A binding site made of helix faces, with acidic side chains scattered among histidines and glutamines, poses an awkward chemical problem. A partner has to cover enough surface to make association worthwhile, while compensating every polar group that it takes away from water. The site here belonged to a MarR family winged helix-turn-helix transcriptional regulator from Lactobacillaceae, and the partner was a 90-residue minibinder. Every structure and binding outcome below was computed, and nothing was measured.

Target sequence: MDEQVINTISQTISKIRAQHNNVHGSQEQQWMEKHVTDHQLKEIVPKLSIIAFHILSAIEDDEQTGIQIAKELNVTRGGITRAAKKLIQYDLVRTNQHPDDKKKIYYSLTESGRSLALLHDQLHQTIQSTLVNQLTAKYSQDELQTVSQFLTDLYRLEGEL

Starting binder: NYFAFWIFQQARQARRKVRKAAKKSGGKGSKAVKEFEKDFDDLMAGVSDYNEDVKKSGENSSTFAQAQALLQRLDRLKREAEELVELLQQ

Folding the sequences together gives this model.
């Protein structure tokens, strides 16, 4: 009886992990395509990588250098340069230099880039609030704390094997 | 790294709400806004440190505790933002 429940939990964890590896990038891209209303942007979205969308988010509030973005996203500088080149090609990002430091190249959003960044923000707000709201409506705080403790214990026990 | 991005996204959203309210208030609560901005910067730095630790050592019990602490800091930052926005709108 107790062993059956543990086995079910373990199998469910494995299935959740497989979902994250294969499906979530495609689901984000599909959601973006569905909700973009601008005809030109609708054609560009399928051509953008996850890193490209994360760059748009990283520079939404303030312009940043490639080094700063690479550090924030934990991606190589070469990976940022490649993704930014595509963003510039599609007129979503522009470069800038400041008179006091001509060695640094800053990336900032164009108007079209800001539209995609805002829509990407809406996607993640919707995902986060849907998951949190539905789970907290179904489970009590004490029940969620127990699940958190169980997963923590499982993580530690498996690391000891 | 989706964990880091997810924290950054929510933290930035909270900061945008604070900045919008502060702009409308005409400078009211500027000390509390500066304190919030510092807490935001500290959280962003903490996530970057976590990513560096995982890159060097992989996931282990220490980085797991680090990640849990970062999620708690995010939650506190969001509550601080909500309280500050409410205050600035009075």
């Amino acid at each position: 009886m107790d062993e059956q429940v543990i086995n079910t939990i373990s199998q469910t964890i494995s299935k959740i992990r497989a979902q994250h590896n294969n499906v979530h990038g495609s689901q984000e891209q599909q959601w973006m395509e569905k909700h973009v209303t601008d005809h030109q942007l609708k054609e560009i979205v399928p051509k953008l990588s996850i890193i490209a969308f994360h760059i748009l988010s990283a520079i939404e509030d303030d312009e940043q250098t490639g080094i700063q973005i690479a550090k924030e996203l934990n991606v190589t500088r070469g990976g940022i340069t490649r993704a930014a080149k595509k963003l510039i090609q599609y007129d979503l990002v522009r470069t800038n230099q400041h008179p006091d430091d001509k060695k640094k190249i800053y990336y900032s959003l164009t108007e079209s880039g800001r539209s995609l960044a805002l829509l990407h923000d809406q996607l993640h707000q919707t995902i986060q609030s849907t998951l949190v709201n539905q789970l907290t409506a179904k489970y009590s705080q004490d029940e969620l704390q127990t699940v958190s403790q169980f997963l923590t214990d499982l993580y530690r026990l498996e690391g000891e094997l | 790294n989706y964990f880091a991005f997810w924290i950054f996204q929510q933290a930035r959203q909270a900061r945008r709400k604070v900045r919008k309210a502060a702009k409308k208030s005409g400078g009211k609560g500027s000390k509390a806004v500066k304190e919030f901005e510092k807490d935001f910067d500290d959280l962003m730095a903490g996530v970057s440190d976590y990513n560096e630790d995982v890159k060097k050592s992989g996931e282990n019990s220490s980085t797991f505790a680090q990640a849990q602490a970062l999620l708690q800091r995010l939650d506190r930052l969001k509550r601080e933002a909500e309280e500050l926005v409410e205050l600035l709108q009075q």

In the starting model, most contacts came from the binder's first helix. Near its beginning, F5 sat against the target's H54, S57, H120 and H124. Further along, the binder's R12, R15 and R16 faced acidic residues on the target. The second helix reached the target's N74 through N51, and the third laid F64 against the target's T152 and Y155. A script chose the replacements, and each step was made on the running best and compared with it.

The first step, R to A at position 12, left predicted binding about the same. The arginine, on the first helix, had rested on the target's A58 and formed a salt bridge with its E72. Alanine could do neither and only grazed the target's D61, but the binder's F8 picked up a contact with A58. That may have offset the loss, or the salt bridge may have been worth little. The starting design remained the running best.

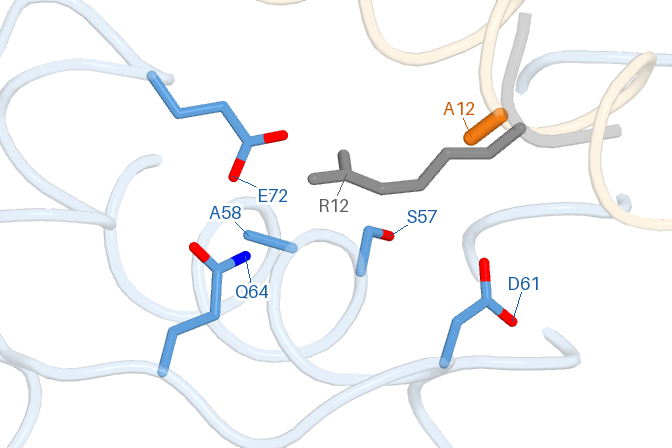
R to A at position 12 near the target's S57, A58, D61 and E72, with the old side chain in gray, the new one in orange and target residues in blue. The close-ups each come from a single predicted structure, whose polar contacts are dashed; the text follows the consensus of the predictions, so the two can differ.

Next, F to M at position 5 was predicted to weaken binding. Phenylalanine had nestled among the target's H54, S57, H120 and H124, whereas the methionine variant could not be placed on the target with confidence. Methionine is hydrophobic too, but it is flexible and has no flat face to offer a histidine ring. This suggested that shape mattered here as well as hydrophobicity, and F5 stayed.

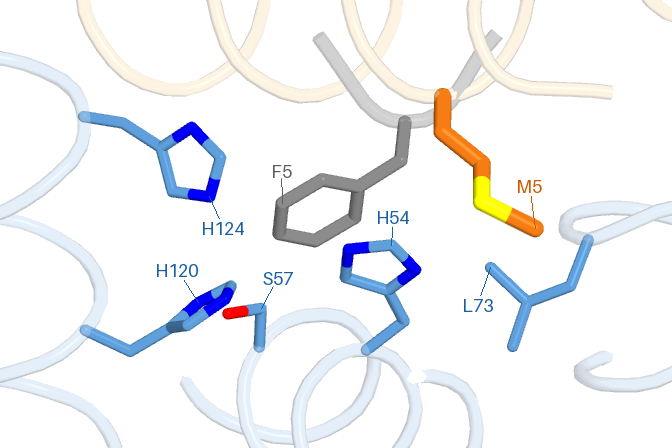
F to M at position 5, with the target's H54, S57, L73, H120 and H124.

The third step combined F to Y at position 8 with R to E at position 12, and the calculation strongly disfavored it. Both original residues had contacted the target's E72 from the first helix, F8 by packing and R12 through a salt bridge. The variant had no reliable bound arrangement. A new carboxylate near E72 could have been repelled, and tyrosine's hydroxyl might have been hard to accommodate, but this step could not separate the two effects. Neither replacement was kept.

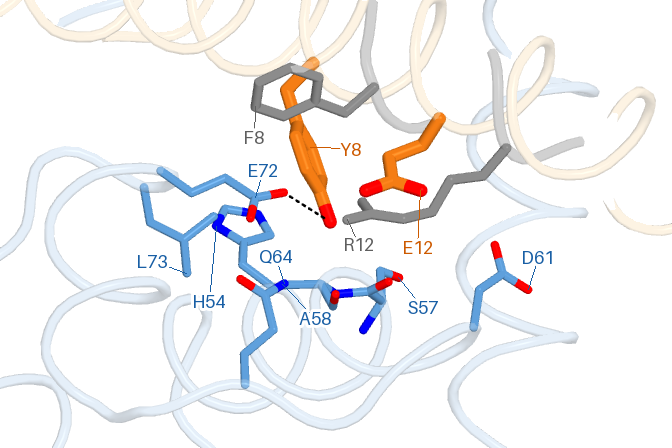
F to Y at position 8 and R to E at position 12, with target residues including H54, S57, A58, D61 and E72.

With R to H at position 15, the binder was predicted to bind much more weakly. R15 had formed salt bridges with D61 and D62 in a loop of the target, and without it the docking became uncertain. Histidine is shorter than arginine and mostly uncharged at neutral pH, so it probably lacked both the reach and the charge to serve these aspartates. The arginine was retained.

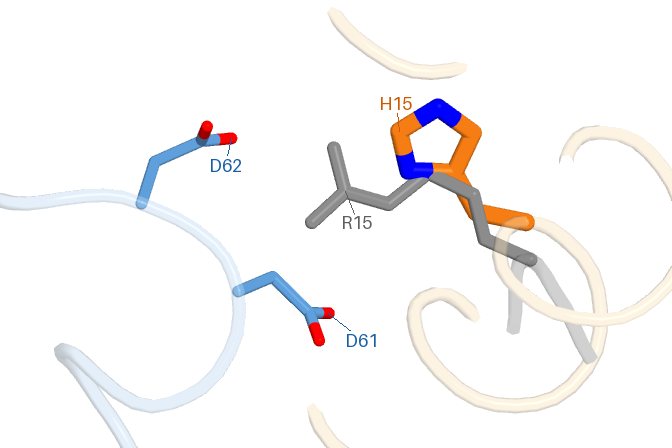
R to H at position 15, beside the target's D61 and D62.

Changing F to M at position 8 made no appreciable difference to predicted binding. Methionine lay against the target's E72 much as phenylalanine had. Elsewhere, the binder's Y2 gained a contact with the target's H24, while the binder's Q10 lost its packing on the target's Q128. Unlike position 5, this spot seemed content with a flexible nonpolar chain. With no advantage to the variant, the running best kept F8.

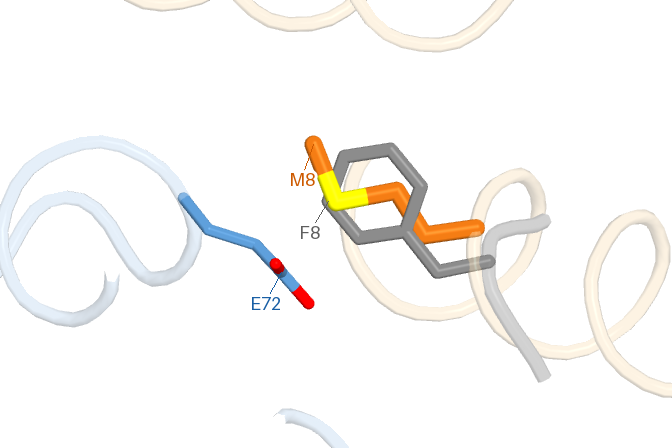
F to M at position 8, next to the target's E72.

Step six, F to R at position 5 together with E to K at position 59, was predicted to impair binding severely. F5 had been surrounded by target histidines, while E59, in a binder loop, had only brushed the target's Y155. No trustworthy complex emerged for the variant. Putting a charged group where a ring had packed was a plausible cause, although the charge reversal in the loop could have contributed. Both replacements were dropped.

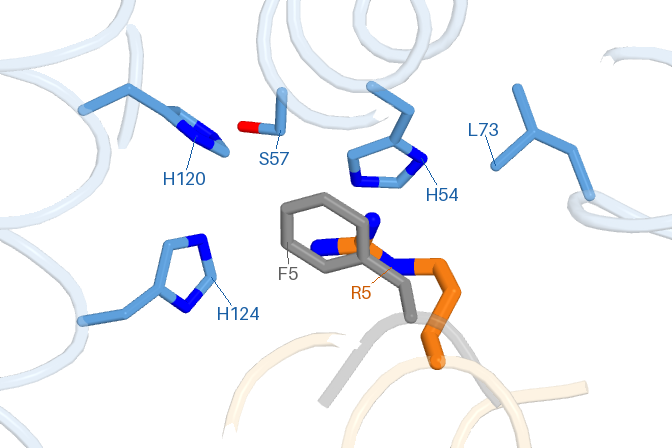
F to R at position 5, among the target's H54, S57, L73, H120 and H124.

The calculation disfavored the next replacement, R to L at position 16. This first-helix arginine had packed against the target's E60 and D61 and formed salt bridges with E60, D61 and D121, linking a target loop to a target helix. The leucine variant yielded no dependable placement. Leucine suits a helix well, but it offers nothing to a cluster of carboxylates, which probably explained the result. R16 stayed.

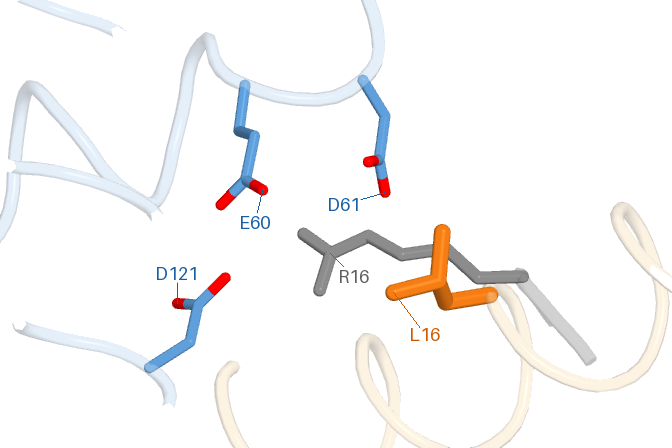
R to L at position 16, with the target's E60, D61 and D121.

In step eight, E to Q at position 59 and Q to E at position 68 were together predicted to weaken binding. The pair moved a negative charge from the binder's loop to its third helix. E59 had made only slight contact with the target's Y155, and Q68 with the target's T152, yet the variant's position on the target was uncertain. Such marginal contacts did not explain the outcome, and the running best was unchanged.

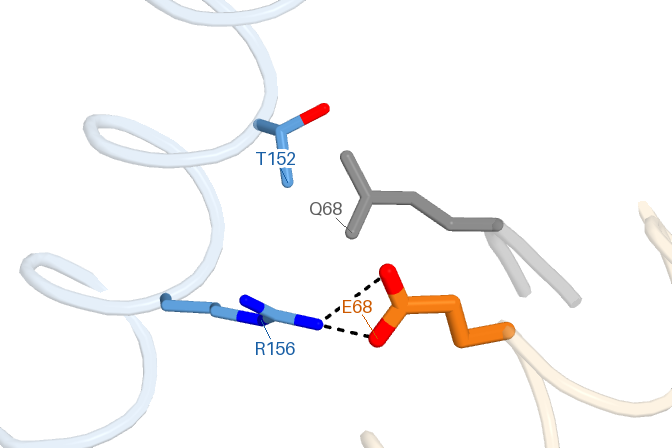
Q to E at position 68, near the target's T152 and R156.

Pairing R to Y at position 15 with S to T at position 61 was predicted to weaken binding greatly. The binder's S61, on the third helix, had no persistent contact with the target, whereas R15 had paired with the target's D61 and D62. The variant could not be docked convincingly. Tyrosine can donate a hydrogen bond but carries no positive charge, so the result echoed the one for histidine, though threonine's share was unknown. Neither was carried forward.

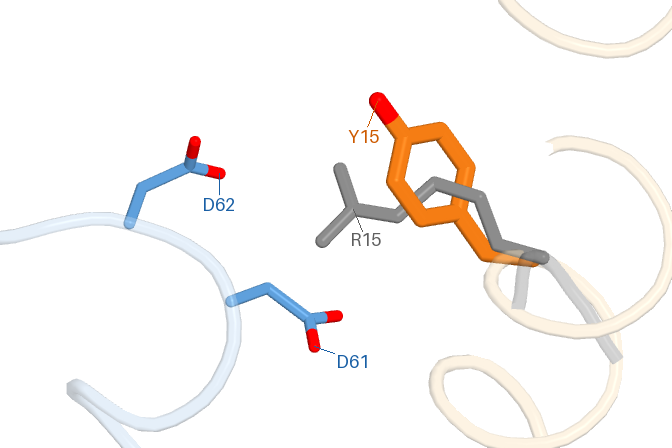
R to Y at position 15 near the target's D61 and D62, with the variant laid onto the earlier design's pose.

Step ten, Q to W at position 9, was predicted to strengthen binding. This first-helix glutamine had hydrogen bonded to the target's D121 and packed against D121 and H124. Tryptophan kept all of that and extended the packing to the target's Q125. Its indole offers an NH donor on a broad ring, so it plausibly covered more of the target helix without abandoning the aspartate.

The neighbors adjusted as well. The binder's Q13 lost its hydrogen bond and packing with the target's Q125, and the binder's Q10 traded packing on the target's Q128 for a hydrogen bond. The W9 design became the running best.

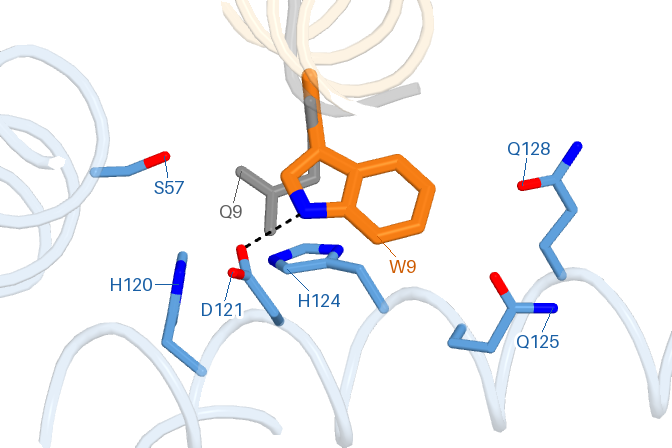
Q to W at position 9, with target residues including D121, H124, Q125 and Q128.

On that background, K to R at position 55 had essentially no effect on predicted binding. From the second helix, lysine and arginine alike made only glancing contact with the target's N74. The replacement preserved the charge and added no interaction, and K55 remained.

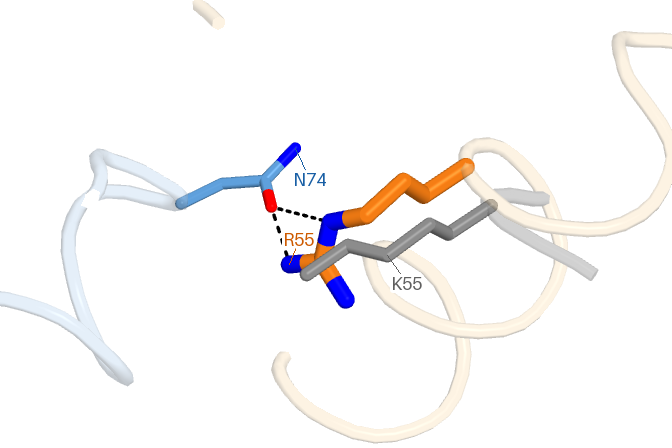
K to R at position 55, near the target's N74.

Step twelve brought R to E at position 16 and E to W at position 59, and this variant was predicted to bind far more weakly. It had no well-defined bound position. Glutamate put a negative charge where arginine had engaged the target's E60, D61 and D121, making repulsion a likely factor. The bulky tryptophan, at a loop position that had scarcely reached the target's Y155, could not be judged separately. Both were discarded.

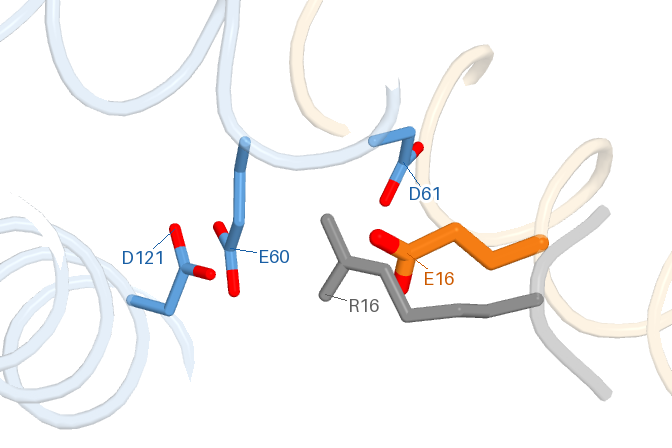
R to E at position 16, with the target's E60, D61 and D121.

Replacing F with N at position 5 was strongly disfavored by the calculation. The ring's packing against the target's H54, S57, H120 and H124 gave way to an uncertain complex. Asparagine is small, polar and a poor helix former. Its larger predicted penalty compared with methionine fitted the idea that this spot wanted nonpolar bulk, preferably aromatic. F5 was kept again.

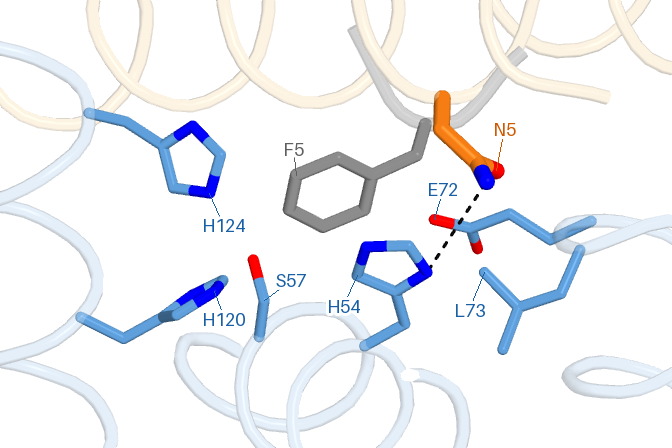
F to N at position 5, with target residues including H54, S57, H120 and H124.

Step fourteen made R to E at position 12 on its own, and it was predicted to impair binding sharply. In the running best, R12 hydrogen bonded to the target's S57 and formed a salt bridge with its E72, while the glutamate variant had no credible docked structure. Since alanine had been tolerated here in the starting design, losing arginine was probably not the main problem. More likely, an added negative charge was unwelcome near the target's E72 and D61. R12 stayed.

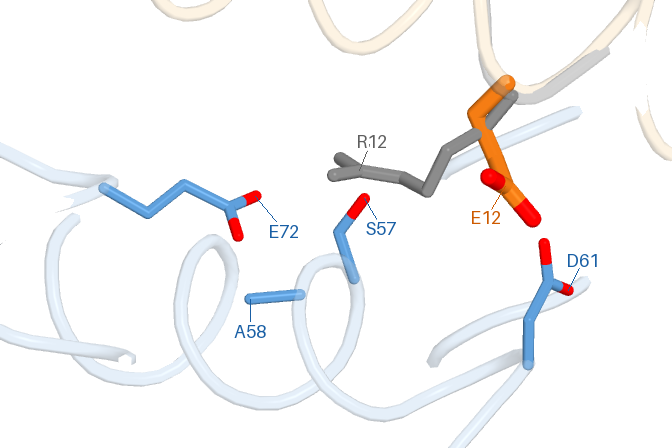
R to E at position 12 near the target's S57, A58, D61 and E72, with the variant laid onto the earlier design's pose.

The next replacement, W to L at position 6, was predicted to improve binding. This first-helix tryptophan had packed on the target's Q128 at the start, but had no lasting target contact in the running best. Leucine only skimmed the target's H124, so direct contacts did not account for the gain. A smaller, helix-friendly residue may have sat more comfortably a turn away from the binder's W9. The running best now carried L6 and W9.

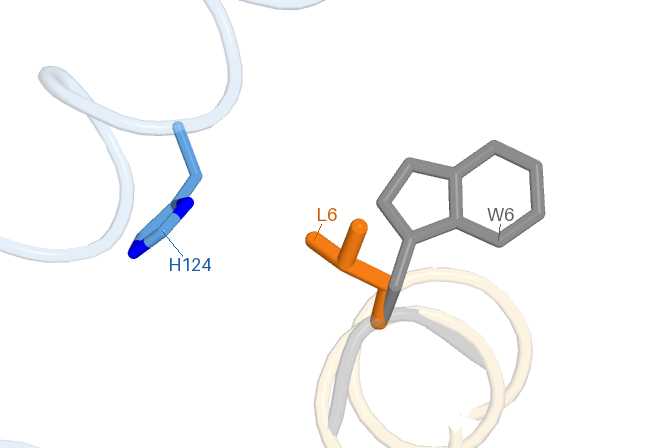
W to L at position 6, near the target's H124.

In step sixteen, A to S at position 4 and M to R at position 44 were jointly favored by the calculation. On the first helix, alanine had lightly touched the target's E72, and serine lightly touched both E72 and N74. On the second helix, methionine had also grazed E72, while arginine made no consistent target contact.

The clearer changes were new hydrogen bonds elsewhere: from the binder's Y2 to the target's E28, from the binder's R12 to the backbone of the target's S57, and from the binder's N51 to the target's N74. The pair may have settled the binder slightly differently, or added useful positive charge near an acidic surface. Neither replacement could be credited alone, and both entered the running best.

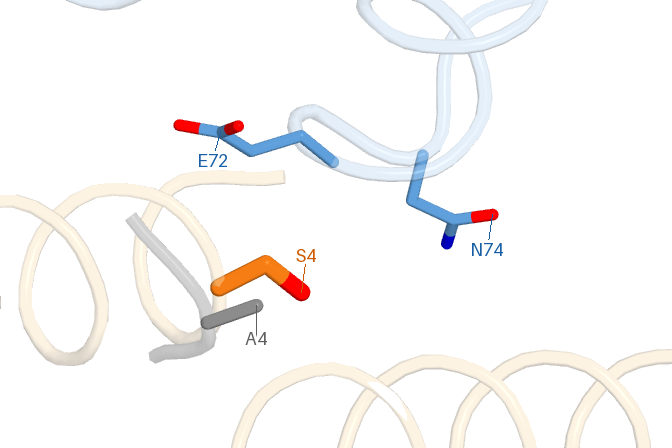
A to S at position 4, near the target's E72 and N74.

With N to S at position 51, the design was predicted to bind more weakly. Asparagine had both packed on the target's N74 and hydrogen bonded to it from the second helix. Serine kept the packing but lost the hydrogen bond, probably because it was too short, and the bond from the binder's R12 to the backbone of the target's S57 also disappeared. N51 was retained.

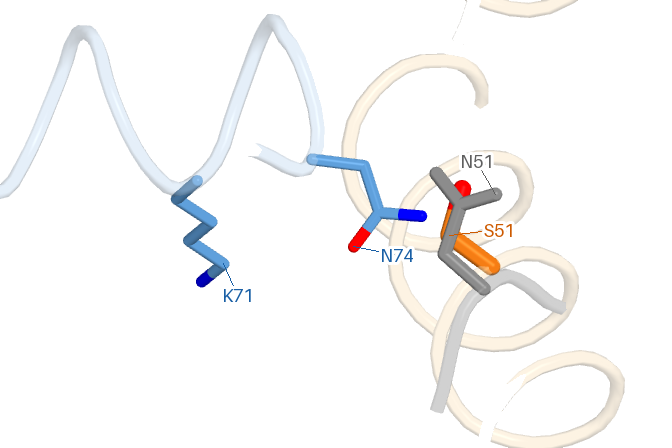
N to S at position 51, with the target's K71 and N74.

The best design overall was therefore the one from step sixteen, carrying A to S at position 4, W to L at position 6, Q to W at position 9 and M to R at position 44. It was predicted to bind much more tightly than the starting design, with a confidently modelled interface.

Final binder: NYFSFLIFWQARQARRKVRKAAKKSGGKGSKAVKEFEKDFDDLRAGVSDYNEDVKKSGENSSTFAQAQALLQRLDRLKREAEELVELLQQ

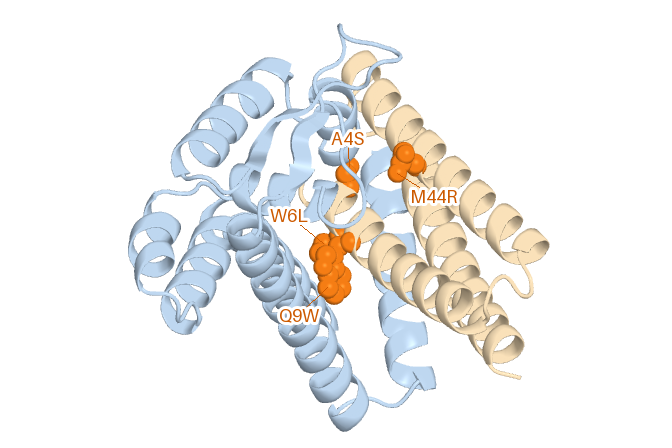
The whole final complex, with the target in pale blue, the binder in pale orange and the side chains that differ from the start as orange spheres.

For this target, the predictions favored a helix with aromatic residues near one end and positive charges further along. Position 5 wanted phenylalanine against the target's H54, S57, L73, H120 and H124, with methionine and especially asparagine disfavored. Position 9 did better with tryptophan, which could hydrogen bond to the target's D121 while covering H124 and Q125. Positions 15 and 16 favored arginine facing the target's E60, D61, D62 and D121, and position 51 favored an amide able to reach the target's N74. The binder's Y2, Q10, R19 and F64 also contributed contacts in the final model, but were never varied.

There was more latitude at position 8, which accepted methionine, and at position 55, which accepted arginine. Leucine was preferred to tryptophan at position 6, and S4 and R44 were favored as a pair. Position 12 tolerated alanine but not glutamate. Above all, the predictions argued against giving up the ring at position 5, removing the positive charge at 15 or 16, or pointing a carboxylate at the target's acidic patch.